# A minibinder against a Mycobacteriales polyketide cyclase

The binder covered the N-terminal strand of a polyketide cyclase from Mycobacteriales, together with a neighbouring loop and helical surface. Its first strand paired with the target's strand, while its second helix lay against the helical surface.

Target sequence: MGIVTTSSETAFPQSAETVYDFVTNPANWTKTYPGSAHIEGLPDRLPLQVGDTWSEAGPDGQQIYTWHLAIAMRPRLWVFNSVGRLGHDRDGNGGMDGRITVQYQFTRPGPDVTLFSRTMTIEAYKESPLPDALFRIVNPANIDRYHAAVARELAGV

Starting binder, 90 residues: MSENSMSVIIDLQKATNGDYKLIVRWKTKNKEKLKELEKLIKELNDEVKIEREKLGEFAIVDLEVNVPASKKKKLSEVFDRLGELVKDYN

Co-folded model of the target and the binder:
């Protein structure tokens, strides 16, 4: 049984509402998170509501995840997860059985700063080892690239 | 069955100043791999907090290391090697 947890706290000058609205729209993930290439099945409305689902895939439709929104308390807390077969290919092969939970938290320590706290927990079910692909997903370099991309996008508005 | 199975817990925390903390807890029967883990993590910082214990046939190592932001490229390299080290331990 394997568990990998990564967490980060990043400061942005925008309001909590602005940061929240950007990072909780999965359509923005393909331009901010390394390895996110396709988002499909999003509802035709925003903000997303608890119970909404969508899929995310890497390049060429590989490494597919089905996400479920579990908690949405704008602009403070956003929690989503995927349970079951994770990171499979287009034919349903590969990946692992487990759970990924991602928690976004937003706090305002001052008038000109929003702290974005992001926690990702990956749990492999049974006695299976964690697959190599998951270590690439949670690599510190990808987390740094993500936050830099979010900062760039938010500054351009 | 949890007492008779391998487990690995990896916790990577990034602070706003860019510094990281890495925590690894590995329960395995393979004591040589635990020695490899300790050597790998020490590449990040010689000042690693190490706790060792036994649980039946298993050895357990609990490591905590602080990694300054200036070493983030090394951390990324070590993290990939950590993934290679802990895979395929059934």
């Amino acid at each position: 049984m394997g568990i990998v947890t990564t967490s980060s706290e990043t400061a942005f000058p925008q309001s909590a509402e602005t940061v929240y609205d950007f990072v909780t729209n999965p359509a923005n993930w393909t331009k901010t998170y390394p390895g996110s290439a396709h988002i499909e099945g999003l509802p035709d409305r925003l903000p997303l509501q608890v119970g909404d689902t969508w899929s995310e895939a890497g390049p060429d439709g590989q490494q597919i995840y089905t996400w479920h929104l579990a908690i949405a308390m704008r602009p403070r807390l956003w929690v989503f997860n995927s349970v079951g077969r994770l990171g499979h290919d287009r034919d349903g092969n590969g990946g692992m059985d487990g759970r990924i939970t991602v928690q976004y938290q937003f706090t305002r320590p001052g008038p000109d700063v929003t702290l974005f706290s992001r926690t990702m927990t990956i749990e492999a079910y049974k006695e299976s080892p964690l697959p190599d692909a998951l270590f690439r997903i949670v690599n510190p370099a990808n987390i740094d690239r993500y936050h830099a991309a979010v900062a760039r996008e938010l500054a351009g508005v | 069955m949890s007492e008779n199975s391998m487990s690995v817990i990896i916790d990577l925390q990034k602070a706003t100043n860019g510094d990281y903390k890495l925590i690894v807890r590995w329960k395995t029967k393979n004591k040589e791999k635990l020695k490899e883990l300790e050597k790998l993590i020490k590449e990040l910082n010689d000042e690693v907090k190490i706790e060792r214990e036994k649980l039946g046939e298993f050895a357990i190592v609990d490591l905590e290391v602080n990694v300054p932001a200036s070493k983030k490229k090394k951390l990324s390299e070590v993290f990939d090697r950590l993934g290679e080290l802990v895979k395929d331990y059934n």

All structures and effects came from comparing computed models, and none was measured. Each mutant was made from and compared with the template, the best design so far.

## The paired strand and its surroundings

With proline in place of Thr16 and asparagine in place of Asp88, predicted affinity held. Pro16 still rested against target Glu9 but, lacking an amide hydrogen, gave up threonine's backbone hydrogen bond to it. Asn88 lost a faint contact with target Pro129. New hydrogen bonds from binder Ser76 and Tyr89 may have compensated. Neither edit was kept.

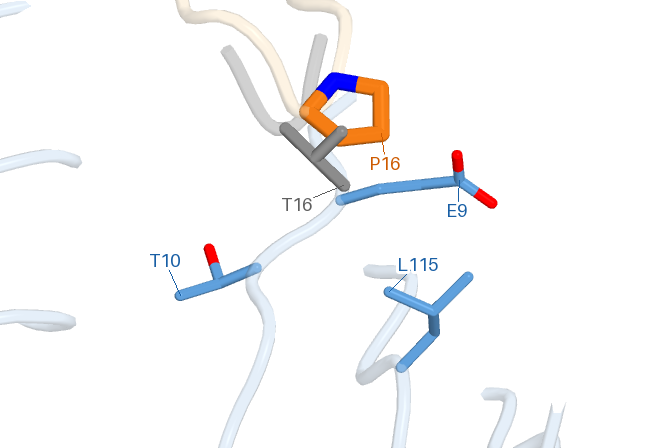
Proline in place of Thr16 near target Glu9 and Thr10, with the old side chain gray, the new one orange and target residues blue. Only one of the repeated predictions is pictured each time, with dashes for its possible hydrogen bonds; the text follows the consensus of the predictions, so the two can differ.

With lysine in place of Ile10 and tyrosine in place of Lys14, the binder was predicted to bind far worse. Ile10 had nestled against target Val4 and Phe135, and Lys14 had formed a salt bridge with target Asp144. The rejected mutant could not be placed reliably, so charge in a nonpolar site was only a possible cause.

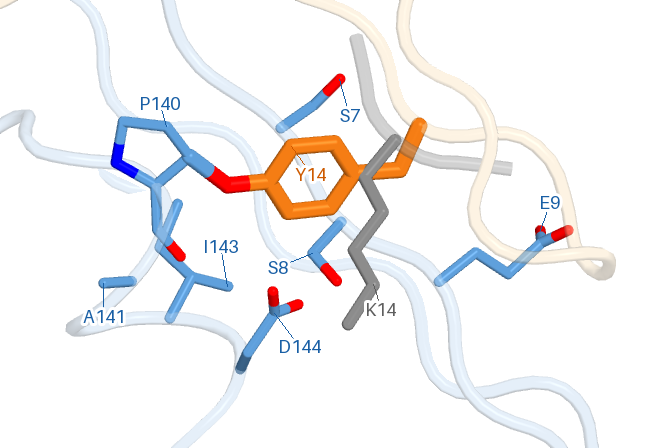
Tyrosine in place of Lys14, with target Ser8, Glu9 and Asp144.

The mutant with threonine in place of Val8 and tyrosine in place of Asp80 lost much of its predicted affinity and was dropped. Backbone bonds to target Met1 and Glu9 disappeared, suggesting fraying at both ends of the pairing. Tyr80 leaned on target Arg136, replacing a hydrogen bond to Asn139. Neither edit could be blamed alone.

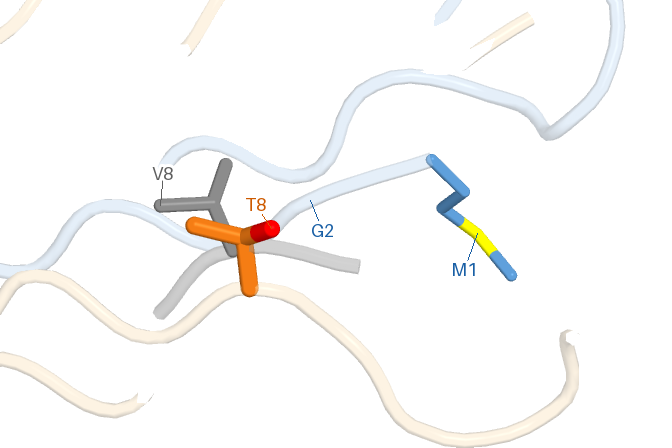
Threonine in place of Val8, with target Met1 and Gly2.

With tyrosine in place of Asp11, computed affinity stayed level, and the template stood. The ring lay against target Thr5, which aspartate had only grazed, perhaps offsetting the loss of binder Thr16's backbone bond to target Glu9.

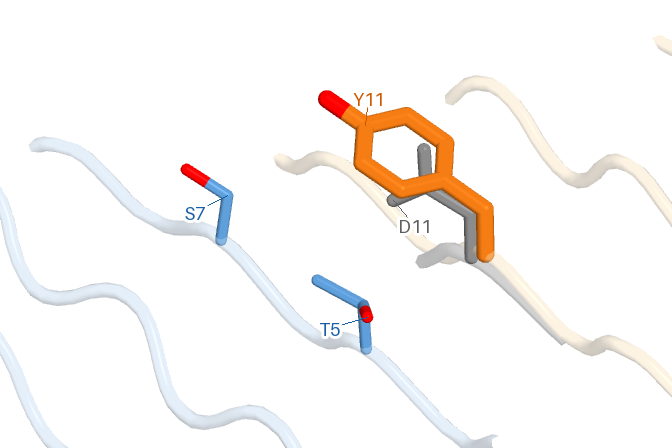
Tyrosine in place of Asp11, with target Thr5 and Ser7.

## The target's helical surface

With glutamate in place of Asp80, the modelled binder plausibly bound about as well. The longer side chain skimmed target Arg136 and Asn139 without aspartate's hydrogen bond to the latter, so that bond appeared dispensable. The template kept Asp80.

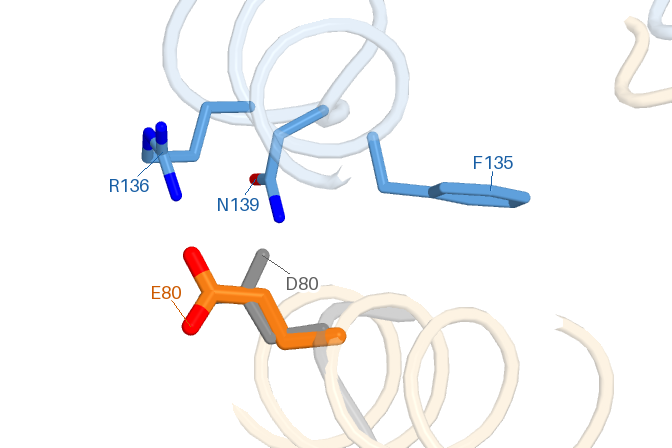
Glutamate in place of Asp80, with target Arg136 and Asn139.

The mutant with phenylalanine in place of Tyr20 and asparagine in place of Glu84 kept the template's predicted affinity. On the second strand, Phe20 still met target Pro140 but lacked the hydroxyl that had bonded to Asp144. Asn84 removed a negative charge near target Asp132. Loss and relief may have cancelled, and neither edit went forward.

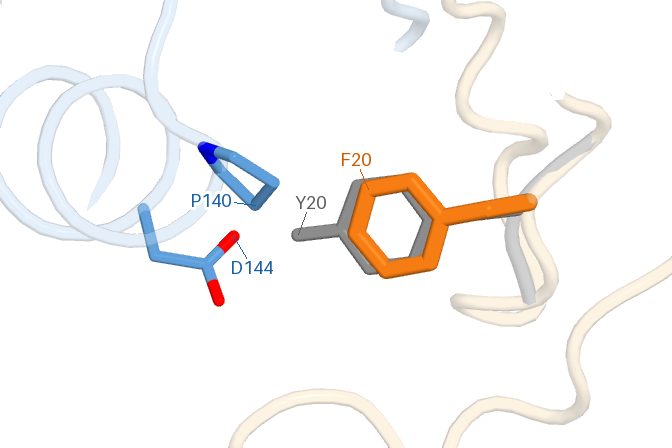
Phenylalanine in place of Tyr20, with target Pro140 and Asp144.

With glycine in place of Asp80 and glutamine in place of Lys87, expected affinity held, leaving the template unchanged. Gly80 lost the hydrogen bond to target Asn139, while Gln87 traded a salt bridge with target Asp132 for a bond to the Leu130 backbone. Neither original contact seemed essential.

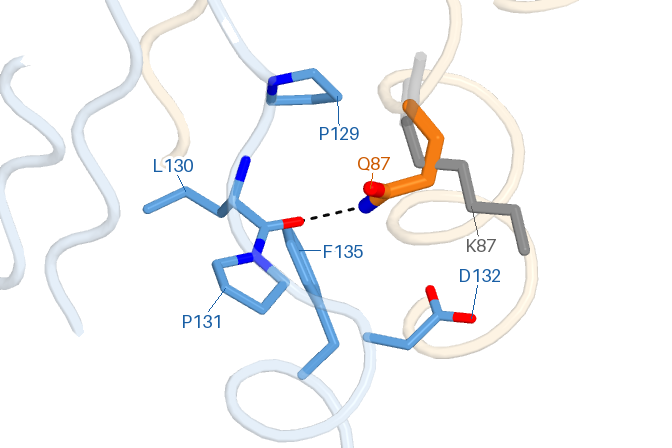
Glutamine in place of Lys87, with target Leu130 and Asp132.

With arginine in place of Phe79, the binder was predicted to bind much more weakly. Phenylalanine had sat among target Phe135, Val138, Asn139 and Pro140. Arginine reached target Asp144 instead, and the binder shifted, its strand slipping two residues out of register. The largely nonpolar patch probably could not accommodate a charge. Phe79 stayed.

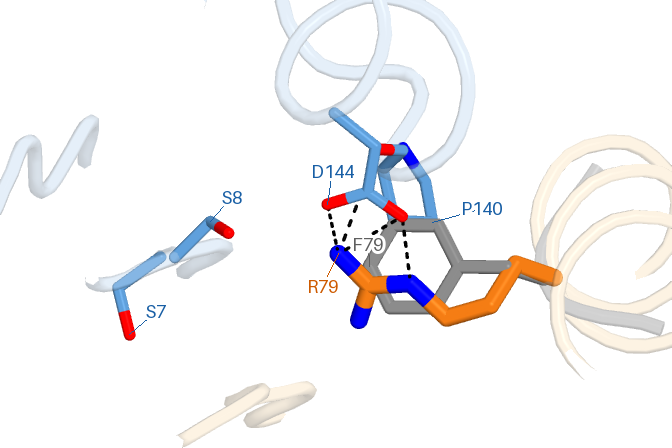
Arginine in place of Phe79, with the old binder overlaid on the new pose beside target Pro140 and Asp144.

## The loops and the rim

The mutant with serine in place of Met6 gained predicted affinity and became the template. This loop position kept its backbone bond to target Met1. Elsewhere, binder Ser76 gained a hydrogen bond to the backbone of target Ala141, and binder Thr16 lost its bond to target Glu9. These distant changes did not clearly explain the gain.

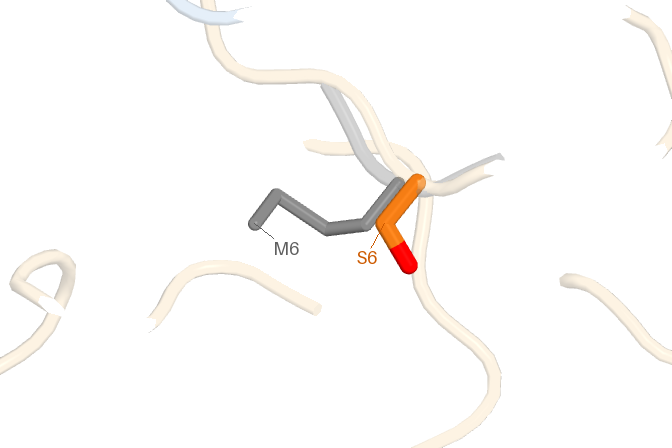
Serine in place of Met6, with no target residue near enough to draw.

As a result of valine in place of Thr16 and lysine in place of Glu84, computed affinity increased, and both edits were carried forward. Valine touched target Glu9 as threonine had. Lys84 found no lasting partner but removed a like charge near target Asp132. Asparagine had done that earlier without a net gain, so the credit remained unassigned.

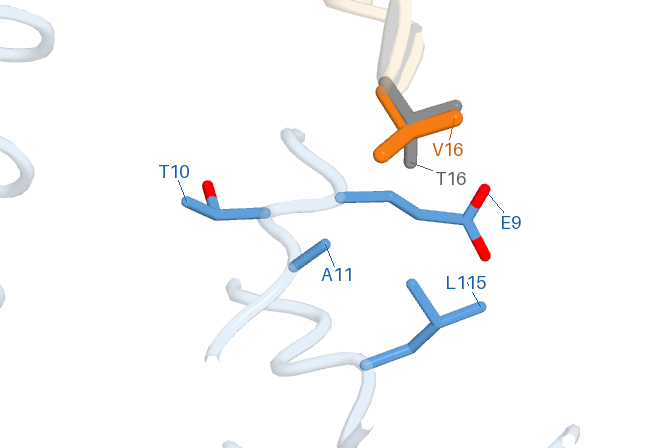
Valine in place of Thr16, with target Glu9, Ala11 and Leu115.

With aspartate in place of Gln13 and glutamate in place of Val86, the binder was expected to bind far worse. Asp13 gained a hydrogen bond to target Ser7. Position 86 left target Phe135 for Pro129 and Leu130, and binder Phe79 also lost Phe135. Disruption of this hydrophobic cluster was a likely cause, though the edits were not separated. Both were discarded.

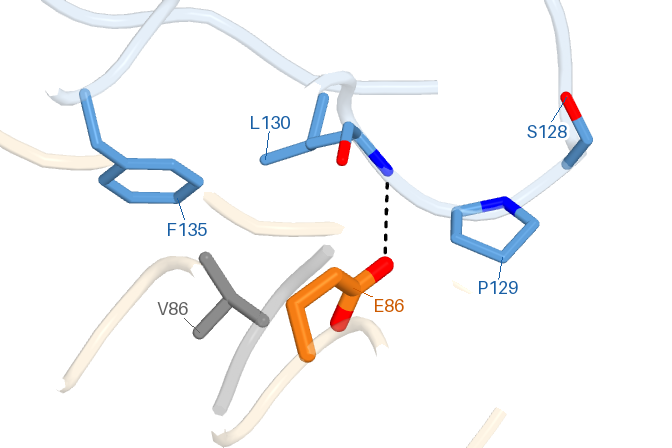
Glutamate in place of Val86, with target Pro129, Leu130 and Phe135.

The mutant with asparagine in place of Val16 lost predicted affinity, so valine remained. Asparagine kept the contact with target Glu9 and added a hydrogen bond to the Ala11 backbone. The contacts did not account for the loss, although stripping water from an amide can cost more than a new bond repays.

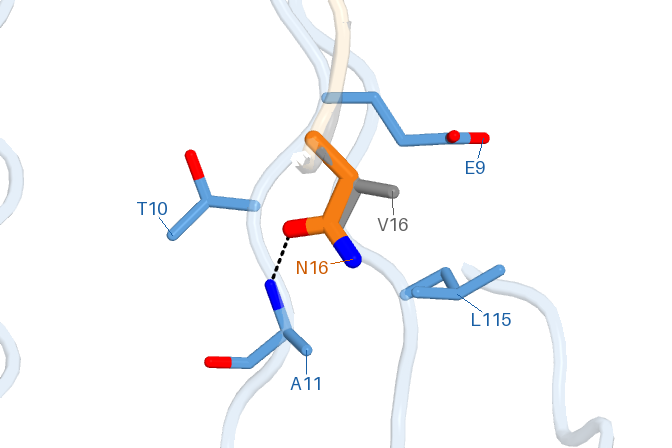
Asparagine in place of Val16, with target Glu9 and Ala11.

With serine in place of Asn45, modelled affinity held, and the edit was left out. Neither side chain in this loop steadily met the target. Binder Lys87 lost its salt bridge to target Asp132 at no evident cost.

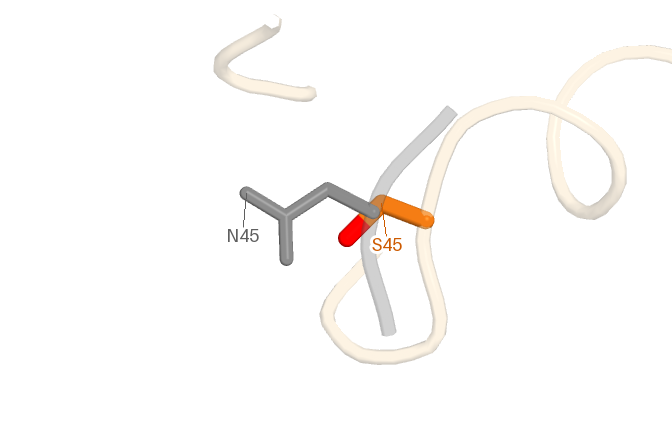
Serine in place of Asn45, with no target residue near enough to draw.

## Around target Asp144

With tyrosine in place of Lys14, this time alone, the binder was predicted to bind worse. The ring lay along target Ser8 and Glu9, but the salt bridge to Asp144 and the backbone bond to Glu9 were gone. Binder Tyr20 also released target Asp144, suggesting that the lysine helped organize this corner. Lys14 was retained.

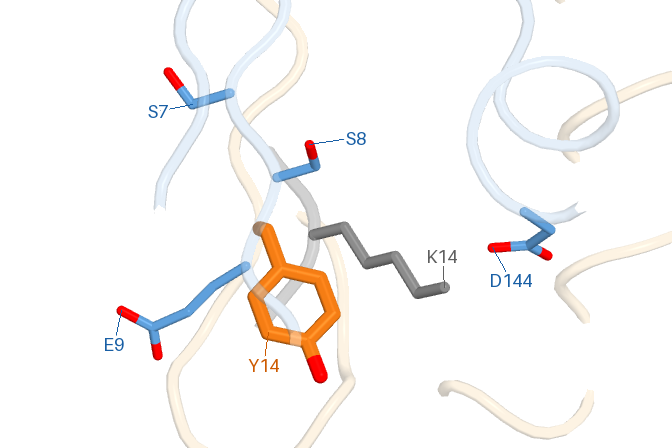
Tyrosine in place of Lys14, with target Ser7, Ser8, Glu9 and Asp144.

The mutant with glutamate in place of Lys72 lost computed affinity and was set aside. A salt bridge from the second helix to target Asp144 became a meeting of like charges, and binder Tyr20 again lost its hydrogen bond there. Repulsion probably compounded the lost attraction.

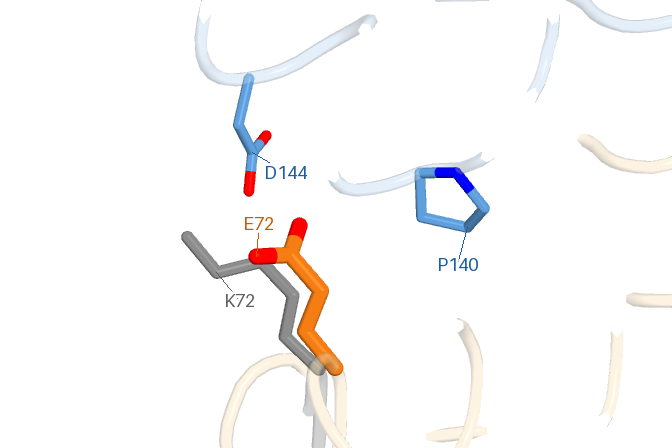
Glutamate in place of Lys72, with target Pro140 and Asp144.

## The target's N-terminus and Phe135 patch

With tryptophan in place of binder Ser7, predicted affinity changed little, and serine stayed. Despite its size, the ring only brushed target Met1, as serine had, so the added bulk apparently found nothing to fill.

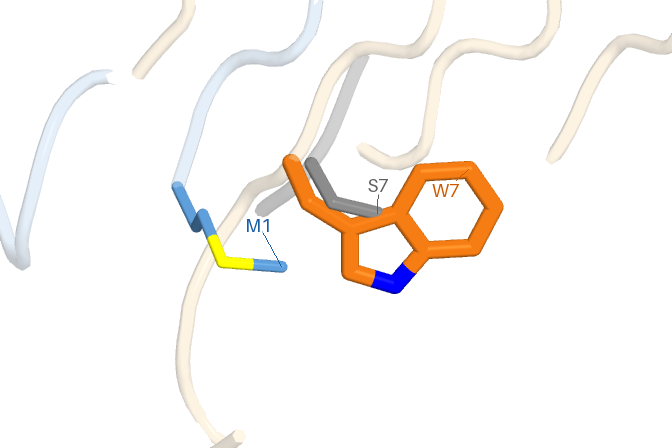
Tryptophan in place of binder Ser7, with target Met1.

With tryptophan in place of Phe79, the binder was predicted to bind better, and this mutant became the template. The indole kept phenylalanine's contacts, extended to target Val4 and Thr6, and donated a hydrogen bond to the backbone of target Phe135. It probably filled the space between strand and helix more fully, without arginine's charge.

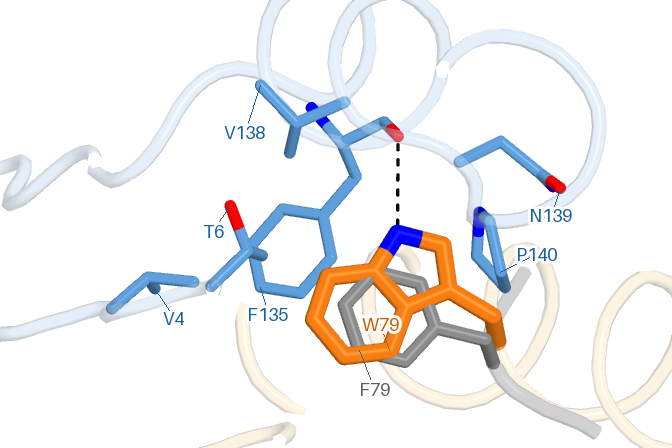
Tryptophan in place of Phe79, with target Val4, Thr6, Phe135 and Pro140.

The mutant with histidine in place of binder Met1 and isoleucine in place of Val86 kept the template's expected affinity and was not adopted. His1 lost a glancing contact with the target's own Met1. Ile86 still met target Phe135, now joined by binder Leu82, suggesting that a larger aliphatic group was tolerated.

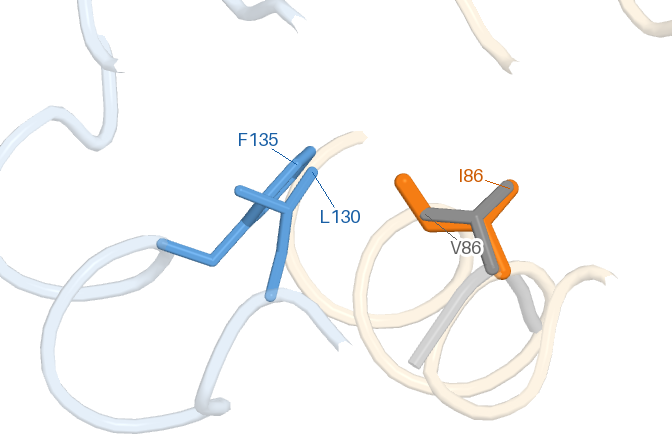
Isoleucine in place of Val86, with target Leu130 and Phe135.

## The whole interface

The best design carried serine in place of Met6, valine in place of Thr16, tryptophan in place of Phe79 and lysine in place of Glu84. Its interface was confidently modelled, and its predicted binding was far better than the starting binder's.

Final sequence: MSENSSSVIIDLQKAVNGDYKLIVRWKTKNKEKLKELEKLIKELNDEVKIEREKLGEFAIVDLEVNVPASKKKKLSEVWDRLGKLVKDYN

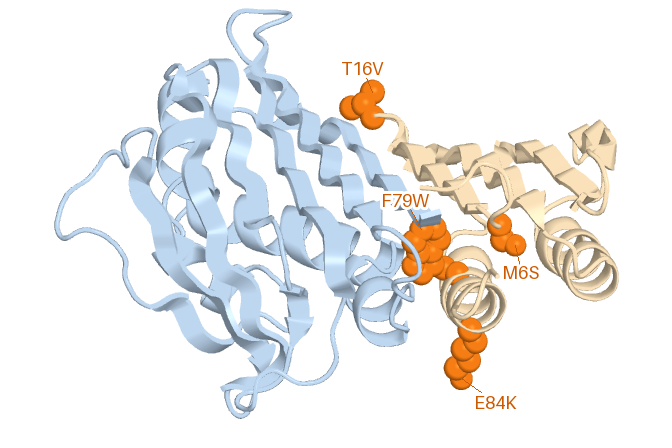
The final complex, with the target pale blue, the binder pale orange and side chains that differ from the start as orange spheres.

The predictions favored backbone pairing from binder positions 6 to 14, beside a hydrophobic cluster of Ile10, Trp79 and Val86 around target Phe135. Position 79 did best with a large aromatic side chain, and position 86 appeared to need an aliphatic one. Target Asp144 favored lysines at binder positions 14 and 72. In the loops, serine outperformed methionine at 6 and valine outperformed asparagine at 16, while bulk at 7 or 11 added nothing. The changes to avoid were those that put charge into the hydrophobic cluster, removed positive charge beside target Asp144, or disturbed the register of the paired strands.